# Fitting a nanobody to a RelE/ParE family toxin

A lone tryptophan sits on one helix of our binding site, among leucines and charged residues, with a short strand nearby. The target is a RelE/ParE family toxin from a type II toxin-antitoxin system of a Flavobacteriales bacterium.

Here is the target: MTLEVSTSARQRLLGIWKRIRDGSSVERAEKVEERLLLRANELLAEPLKGPPEPHLAELNEGHRFLLLGRYKIIYRIIGEVIHITDFFDTKQHPSRMRG

And here is our starting nanobody: QVQLVESGGGLAQAGGSLRLSCAASGRTSGIKAMAWFRQPPGKEREFVAAGYVKRNITYYADSVKGRFTISRDNAKNTVYLQMNSLKPEDTAVYYCAASRHWAGLPLDENNYWGQGTQVTVSS

This is the structural model for those sequences.
């Protein structure tokens, strides 16, 4: 299996990084970014680890999530590829979540 | 302090394949991601693919998904781009880039660029 980050998820991760850099430091931003990617990497060994994401259930596309602190890592599995669709900040309204 | 050297470009026919290589040397500590960009004739440089150093995480531009594969040899500090099912639209100068940020690969935040290698795909 391989793990692929969508364009939308990459943009969200960059936004998280920039917000933390501006509010704290580059070093803190890089640490949070690294932890998010390490958490996502666990899916390569355990792709069904995350439970179904209820806020995206209406799409019926099999979205699941992992938690890391205040963030959800939103993903779905298509064939042999794990697609990361969002790095969602749970302080945001769930309607902003990307599938 | 980091040098990136591309190789493997050339001429291919539509439907053919090429494999690009990018070797990183110098002070490579702190590089978090390596990527491929391309500049088609008369167009702006555009993102192609990226991979995270020491992780099996990749992402691709929509235009190349399913045709191109990025991979890495960590022992050689080398990233590859396997380009299959080539189209004339893939004709461009391909650039290797390296970044100190995991997700921050906008063009203005990449720290290092290679010289580029020409890929030409004839119909």
């Amino acid at each position: 299996m391989t793990l692929e980050v969508s364009t939308s998820a990459r943009q969200r991760l960059l936004g998280i990084w920039k917000r933390i850099r501006d509010g704290s430091s580059v070093e803190r931003a890089e640490k949070v970014e690294e932890r998010l990617l390490l958490r996502a990497n666990e899916l390569l060994a355990e792709p069904l680890k995350g439970p179904p994401e209820p806020h995206l259930a209406e799409l019926n596309e099999g979205h699941r999530f992992l938690l890391l602190g205040r963030y959800k890592i939103i993903y779905r599995i298509i064939g042999e590829v794990i697609h990361i669709t969002d790095f969602f900040d749970t302080k945001q309204h769930p309607s902003r979540m990307r599938g | 302090q980091v040098q990136l050297v591309e190789s493997g470009g050339g001429l291919a026919q539509a439907g053919g394949s090429l494999r690009l290589s990018c070797a990183a040397s110098g002070r490579t500590s702190g590089i978090k991601a390596m990527a491929w960009f391309r500049q088609p004739p008369g167009k702006e440089r555009e993102f192609v693919a990226a991979g995270y150093v020491k992780r099996n995480i990749t992402y691709y531009a929509d235009s190349v998904k399913g045709r191109f594969t990025i991979s890495r040899d960590n022992a050689k500090n080398t990233v590859y781009l396997q380009m299959n099912s080539l189209k004339p639209e893939d004709t461009a100068v391909y650039y290797c880039a390296a970044s100190r940020h995991w997700a921050g690969l906008p063009l203005d935040e990449n720290n290092y660029w290679g010289q580029g290698t020409q890929v030409t795909v004839s119909s």

Numbering is sequential along each chain, with no antibody scheme. Every structure and every effect of a mutation is computed, not measured.

Initially, the binder's CDR2 loop pairs with the target's strand at Leu3 and Val5, while CDR3 meets helical Trp17, Glu33 and Leu37. Each step modifies the baseline, our best design so far. Mutated residues always belong to the binder, and the partners they touch to the target.

## 1. Positions 56 and 59

We change asparagine 56 to phenylalanine and tyrosine 59 to histidine, both in CDR2. Asn56 grazes Leu3, Asn41 and Leu44; Tyr59 rests against Val5 and Arg10. In this binder, the pair leaves predicted binding about the same, so the baseline stays. His59 keeps Arg10, meets Thr7 and hydrogen-bonds to Val5's backbone, plausibly standing in for tyrosine.

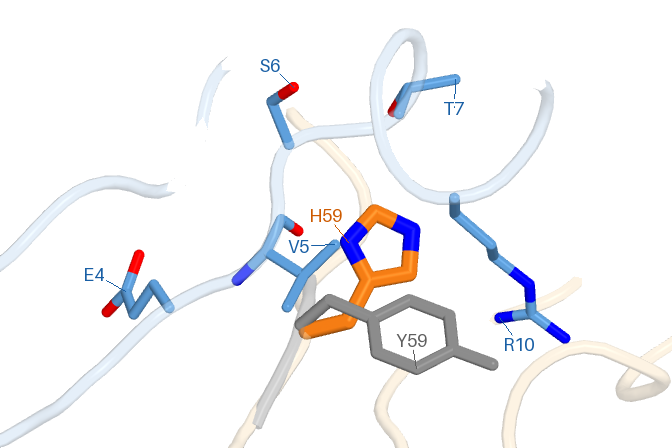
Tyrosine 59 to histidine near Val5, Thr7 and Arg10, with the old side chain gray, the new orange and target residues blue. In every panel, a dashed line is a polar contact in that particular model; the discussion ignores those that don't recur across predictions.

## 2. Positions 56 and 100

Now take asparagine 56 to tyrosine and, in CDR3, arginine 100 to lysine. Both originals make only glancing contacts, Arg100 with Glu30. This variant is predicted to bind about as tightly as the baseline, and is set aside. Tyr56 settles against Leu44, apparently to little benefit.

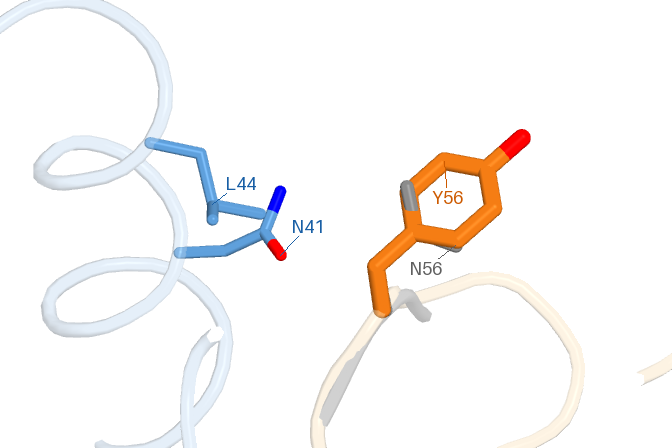
Asparagine 56 to tyrosine, beside target Asn41 and Leu44.

## 3. Positions 106 and 110

In CDR3, we change proline 106 to aspartate and asparagine 110 to tyrosine. Pro106 brushes Arg10; Asn110 has no steady partner. With these mutations, predicted affinity falls, and we discard them. The variant cannot be placed reliably on the target, so contacts offer no explanation.

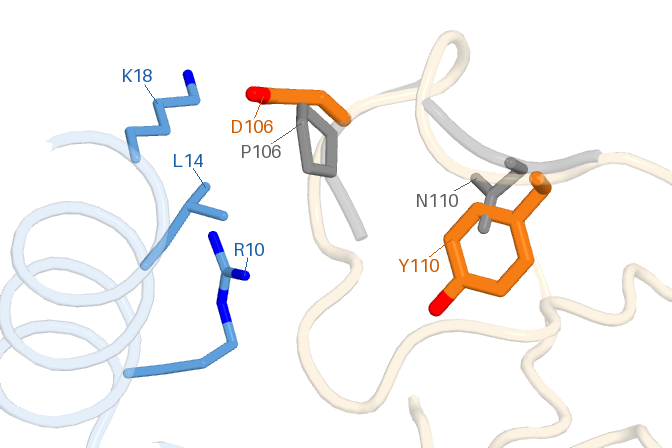
Proline 106 to aspartate and asparagine 110 to tyrosine, with target Arg10, Leu14 and Lys18.

## 4. Positions 55, 56 and 58

Next come arginine 55 to glycine, asparagine 56 to aspartate and threonine 58 to leucine. Arg55 lies against Leu38 and Asn41, Asn56 grazes Leu3, and Thr58 pairs backbones with Leu3 and Val5. The predicted change in binding is an increase, giving a new baseline.

Asp56 adds a backbone hydrogen bond with Leu3, Leu58 preserves the pairing, and binder Lys54 gains a salt bridge to Glu34. Glycine's flexibility may let the loop pair further along the strand, though no mutation is tested alone.

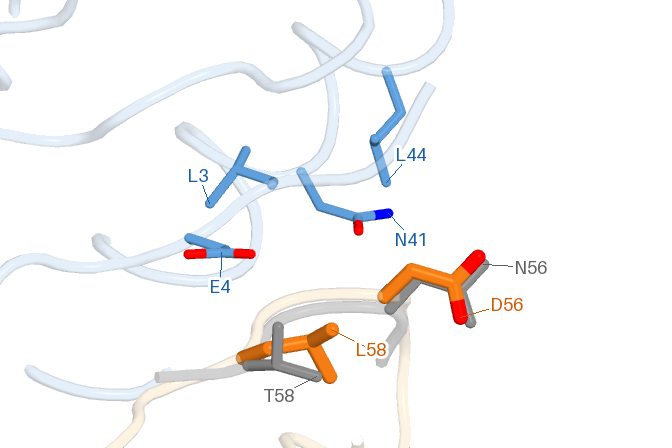
Threonine 58 to leucine and asparagine 56 to aspartate, near target Leu3, Glu4 and Asn41.

## 5. Positions 54, 58 and 102

We try lysine 54 to phenylalanine, leucine 58 to methionine and tryptophan 102 to alanine. Lys54 bridges to Glu34, Leu58 holds the strand, and CDR3's Trp102 covers Val5, Leu13 and Leu37. In this binder, the trio reduces predicted binding and is dropped. The salt bridge, the backbone bond to Val5 and tryptophan's hydrophobic contacts all disappear; any could matter.

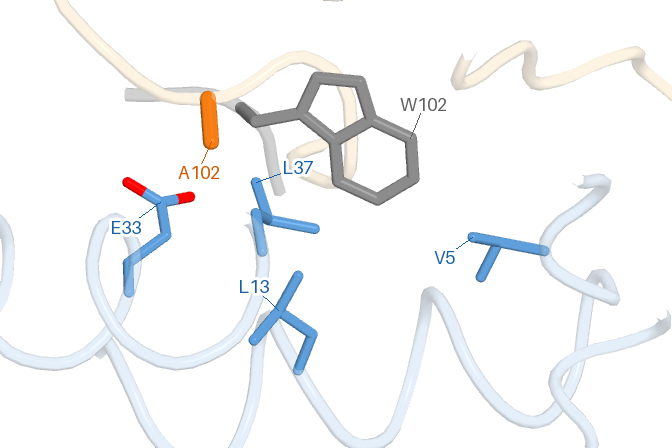
Tryptophan 102 to alanine, among target Val5, Leu13, Glu33 and Leu37.

## 6. Positions 52, 101 and 104

Consider tyrosine 52 to leucine, histidine 101 to phenylalanine and glycine 104 to glutamate. CDR2's Tyr52 touches Leu37; in CDR3, His101 touches Trp17 and Gly104 has no regular partner. This variant is expected to bind less tightly than the baseline, which stays. Glu104 forms a salt bridge with Arg10, but Phe101 leaves Trp17 for Val26 and Glu30, and the binder loses its Lys54 bridge and Asp56 backbone bond. Those losses may outweigh the gain.

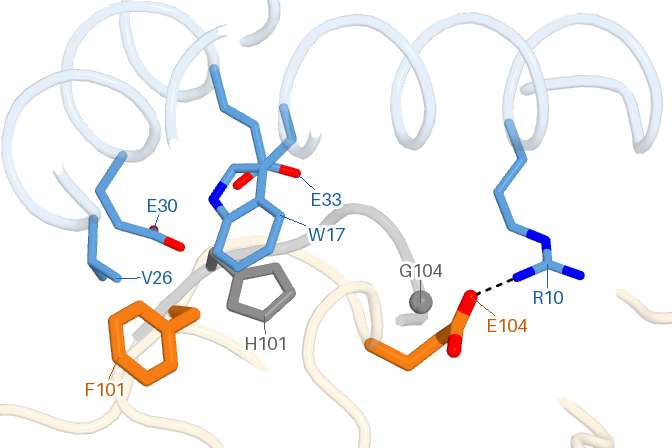
Histidine 101 to phenylalanine and glycine 104 to glutamate, with target Arg10, Trp17 and Glu30.

## 7. Positions 57 and 58

We change isoleucine 57 to phenylalanine and leucine 58 to tryptophan. Ile57 nestles among Leu3, Leu37 and Asn41, beside strand-paired Leu58. With these introduced, modelled affinity falls, and neither is kept. Phe57 reaches Val5, but binder positions 56 and 58 lose their backbone bonds. The added bulk probably pries the strands apart.

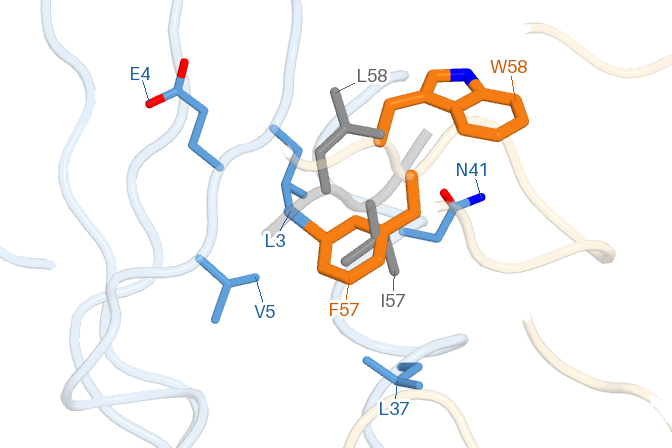
Isoleucine 57 to phenylalanine and leucine 58 to tryptophan, near target Leu3, Val5 and Leu37.

## 8. Positions 55 and 57

This step takes glycine 55 to alanine and isoleucine 57 to leucine. Gly55 skims Asn41, which Ile57 contacts along with Leu3 and Leu37. The computed effect on binding is a decrease, so the baseline stands. Ala55 presses on Asn41, Leu57 releases it, and binder Asp56 loses its Leu3 bond. The loop may prefer glycine's flexibility, or branching close to the backbone at 57.

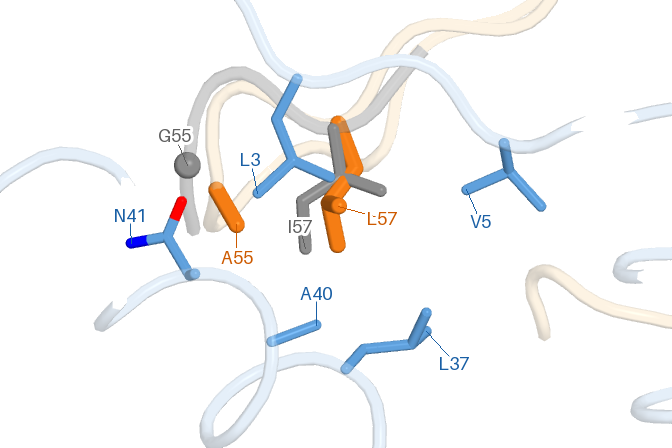
Isoleucine 57 to leucine and glycine 55 to alanine, near target Leu3, Leu37 and Asn41.

## 9. Positions 57 and 58

Here isoleucine 57 to phenylalanine accompanies leucine 58 to histidine. Again, Ile57 sits between strand and helix, and Leu58 pairs with Leu3 and Val5. In this binder, the combination reduces predicted binding, and we leave it behind. Phe57 adds Val5 and Ala40, yet strand pairing is lost as in step 7. The shared phenylalanine is a suspect, although never isolated.

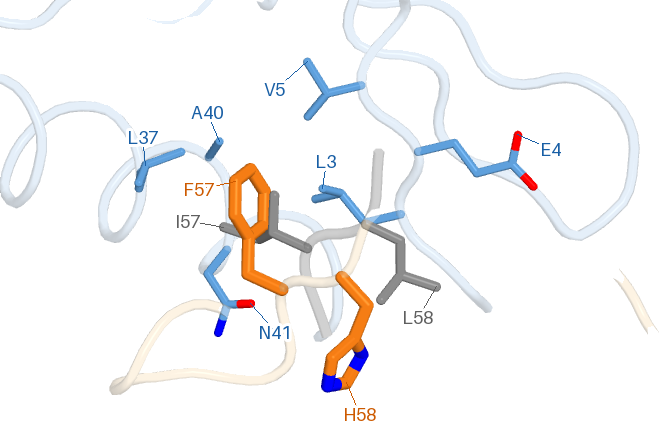
Isoleucine 57 to phenylalanine and leucine 58 to histidine, near target Leu3, Val5 and Ala40.

## 10. Positions 52 and 103

We take tyrosine 52 to phenylalanine and alanine 103 to serine. Tyr52 touches Leu37; CDR3's Ala103 meets Leu13 and Leu14, with a backbone bond to Glu33. This variant is predicted to bind more tightly than the baseline, and replaces it.

Phe52 adds Leu38. Ser103 keeps alanine's contacts, adding a side-chain hydrogen bond to Glu33 and a backbone bond to Arg10. Removing a hydroxyl near leucines and adding one near glutamate could both help, even though binder Asp56 loses its Leu3 bond.

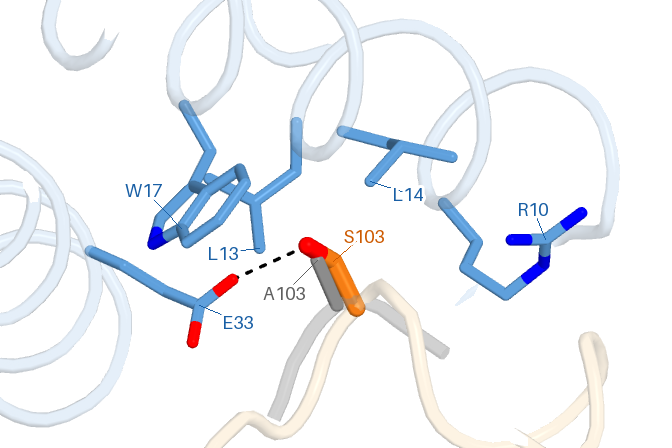
Alanine 103 to serine, among target Arg10, Leu13, Leu14 and Glu33.

## 11. Positions 52 and 103

Now come phenylalanine 52 to isoleucine and serine 103 to leucine, replacing the ring on Leu37 and Leu38 and the hydroxyl bonded to Glu33. With both introduced, predicted affinity holds steady, and the baseline remains. Ile52 keeps Leu37, and Leu103 only the backbone bond to Glu33. The binder shifts, and fresh contacts with Leu44, Val5 and Thr7 may compensate.

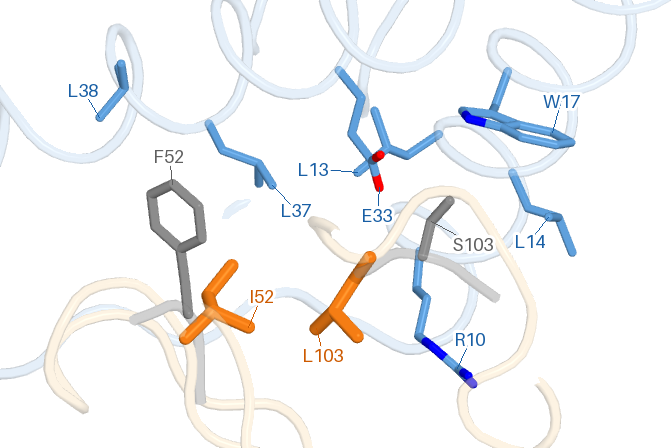
Serine 103 to leucine and phenylalanine 52 to isoleucine, with target Leu13, Glu33 and Leu37.

## 12. Positions 57 and 102

We change isoleucine 57 to valine and tryptophan 102 to phenylalanine. Ile57 contacts Leu3, Leu37 and Asn41; Trp102 covers Val5, Arg10, Leu13 and Leu37. The predicted change in binding is a large increase, and both mutations join the baseline.

Val57 retains isoleucine's partners, Phe102 keeps Leu37 and the backbone bond to Glu33, and binder Phe52 gains Glu34. Smaller side chains around Leu37 may let both loops seat more comfortably, but contacts alone hardly explain so large a gain.

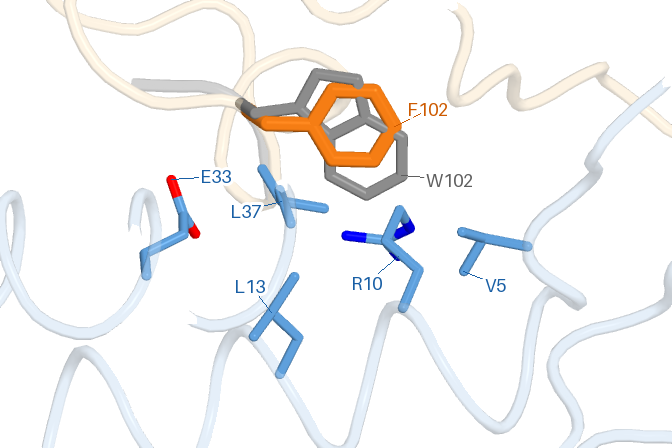
Tryptophan 102 to phenylalanine, among target Val5, Leu13, Glu33 and Leu37.

## 13. Positions 55, 57 and 59

Next are glycine 55 to lysine, valine 57 to isoleucine and tyrosine 59 to phenylalanine. Gly55 skims Asn41, Val57 touches Leu3, Leu37 and Asn41, and Tyr59 hydrogen-bonds to Thr7 and Arg10. In this binder, they sharply reduce predicted binding and are rejected. Lys55 reaches Leu38, Phe59 lacks those hydrogen bonds, and binder Phe52 loses Glu34 and Leu38. Crowding at 55 or 57 may contribute.

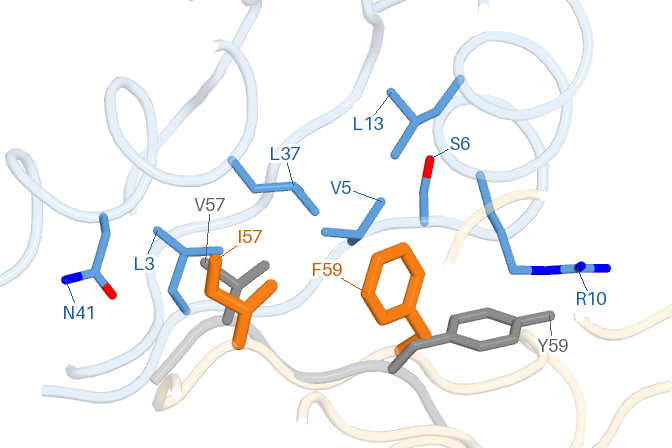
Valine 57 to isoleucine and tyrosine 59 to phenylalanine, near target Leu3, Arg10 and Leu37.

## 14. Positions 58, 99 and 106

We try leucine 58 to threonine, serine 99 to glycine and proline 106 to glycine. Leu58 pairs with the strand, CDR3's Ser99 has no steady partner, and Pro106 now leans on Arg10. This variant is expected to bind about as tightly as the baseline, which we retain. Gly106 lets go of Arg10, while Thr58 preserves the pairing and adds a bond to Leu3, suggesting either residue serves at 58.

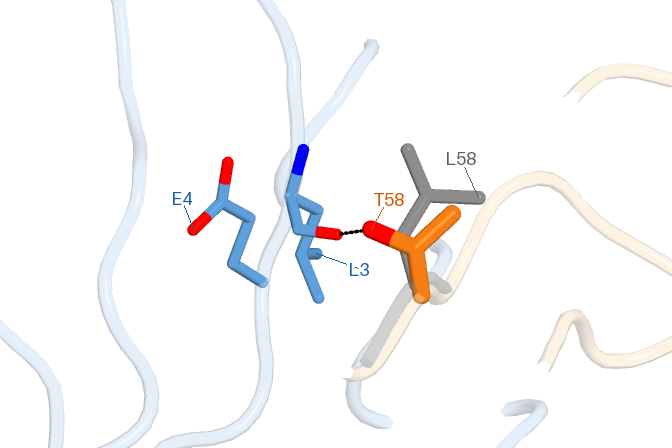
Leucine 58 to threonine, beside target Leu3 and Glu4.

## 15. Positions 56 and 58

Consider aspartate 56 to threonine and leucine 58 to histidine. Both bond through their backbones, Asp56 now to Asn41, and Leu58 to Leu3 and Val5. With these introduced, computed affinity falls steeply, and we discard them. Those bonds survive, and binder Val57's loss of Leu37 also occurs harmlessly in step 14. The contacts leave this result unexplained.

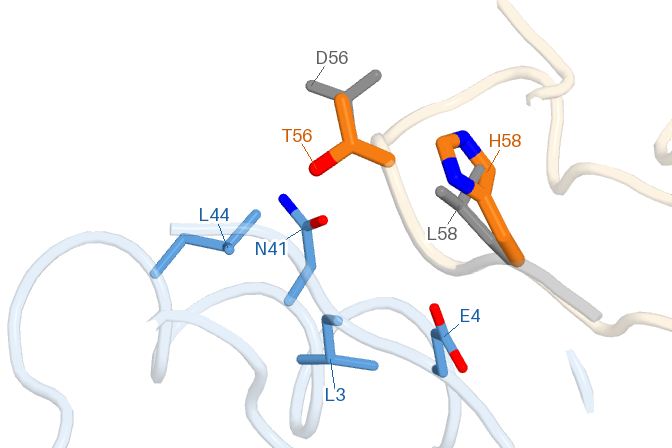
Leucine 58 to histidine and aspartate 56 to threonine, near target Leu3, Glu4 and Asn41.

## 16. Positions 57 and 102

We take valine 57 to tryptophan and phenylalanine 102 to tyrosine. Both existing residues touch Leu37. The predicted effect on binding is a large decrease, so the baseline stands. No dependable arrangement of the complex emerges. Tryptophan is plausibly too big for 57, though tyrosine's hydroxyl could also contribute.

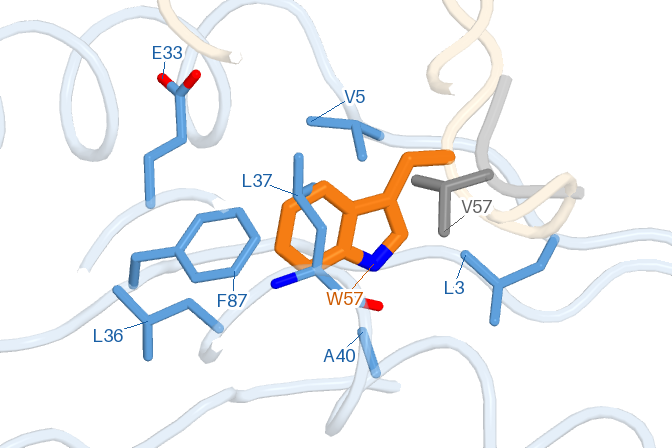
Valine 57 to tryptophan, laid onto the earlier design's pose, near target Leu3, Val5 and Leu37.

## 17. Positions 100 and 107

In CDR3, we change arginine 100 to asparagine and leucine 107 to threonine. Arg100 now forms a salt bridge with Glu30; Leu107 brushes Leu14. In this binder, the pair does not noticeably alter predicted binding and is not adopted. Asn100 merely grazes Glu30 and Thr107 has no lasting contact, so that bridge seems dispensable.

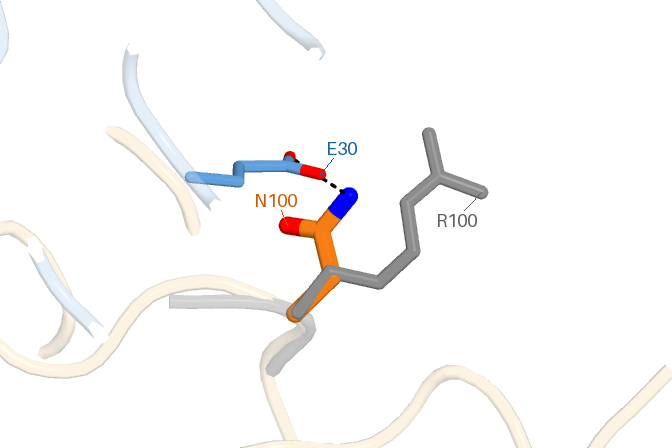
Arginine 100 to asparagine, beside target Glu30.

## 18. Positions 59 and 107

We change tyrosine 59 to methionine and leucine 107 to tyrosine. Tyr59 lies along Ser6 and hydrogen-bonds to Thr7 and Arg10; Leu107 skims Leu14. This variant is predicted to bind about as tightly as the baseline, which stays. Both new residues rest on Arg10, perhaps offsetting the lost hydrogen bonds.

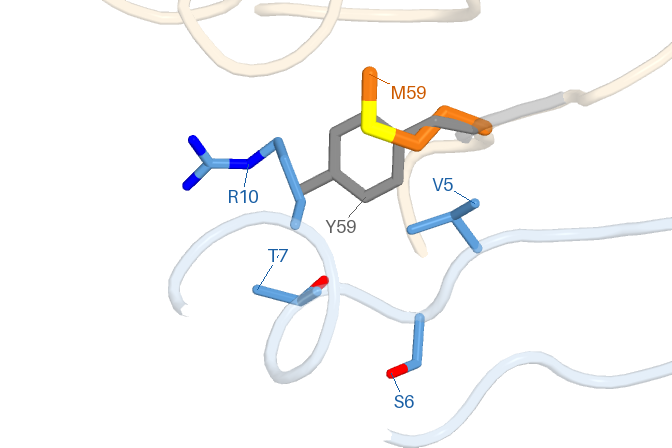
Tyrosine 59 to methionine, near target Ser6, Thr7 and Arg10.

## What this target wants

The overall best comes from step 12, carries the mutations of steps 4 and 10, and is predicted to bind far more tightly than the start.

Here is its sequence: QVQLVESGGGLAQAGGSLRLSCAASGRTSGIKAMAWFRQPPGKEREFVAAGFVKGDVLYYADSVKGRFTISRDNAKNTVYLQMNSLKPEDTAVYYCAASRHFSGLPLDENNYWGQGTQVTVSS

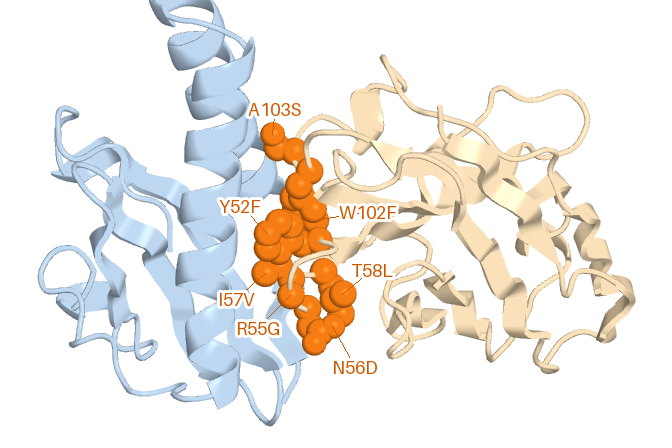
The final complex, with the target pale blue, the binder pale orange and mutated side chains as orange spheres.

The predictions favor a binder that pairs backbones with target Leu3 and Val5, through leucine or threonine at 58. Around target Leu37, they favor carefully sized hydrophobic residues: valine at 57 and phenylalanine at 52 and 102. Glycine 55 and aspartate 56 complete the preferred CDR2 loop, with lysine 54 facing target Glu34. In CDR3, serine 103 bonds to target Glu33 and histidine 101 meets Trp17. Binder positions 59, 100 and 107 look more forgiving.

The predictions argue against aromatic bulk at 57, disrupted strand pairing, and combinations that replace glycine 55, put histidine at 58 or strip 102 to alanine. Because the mutations come in groups, each individual preference remains an inference.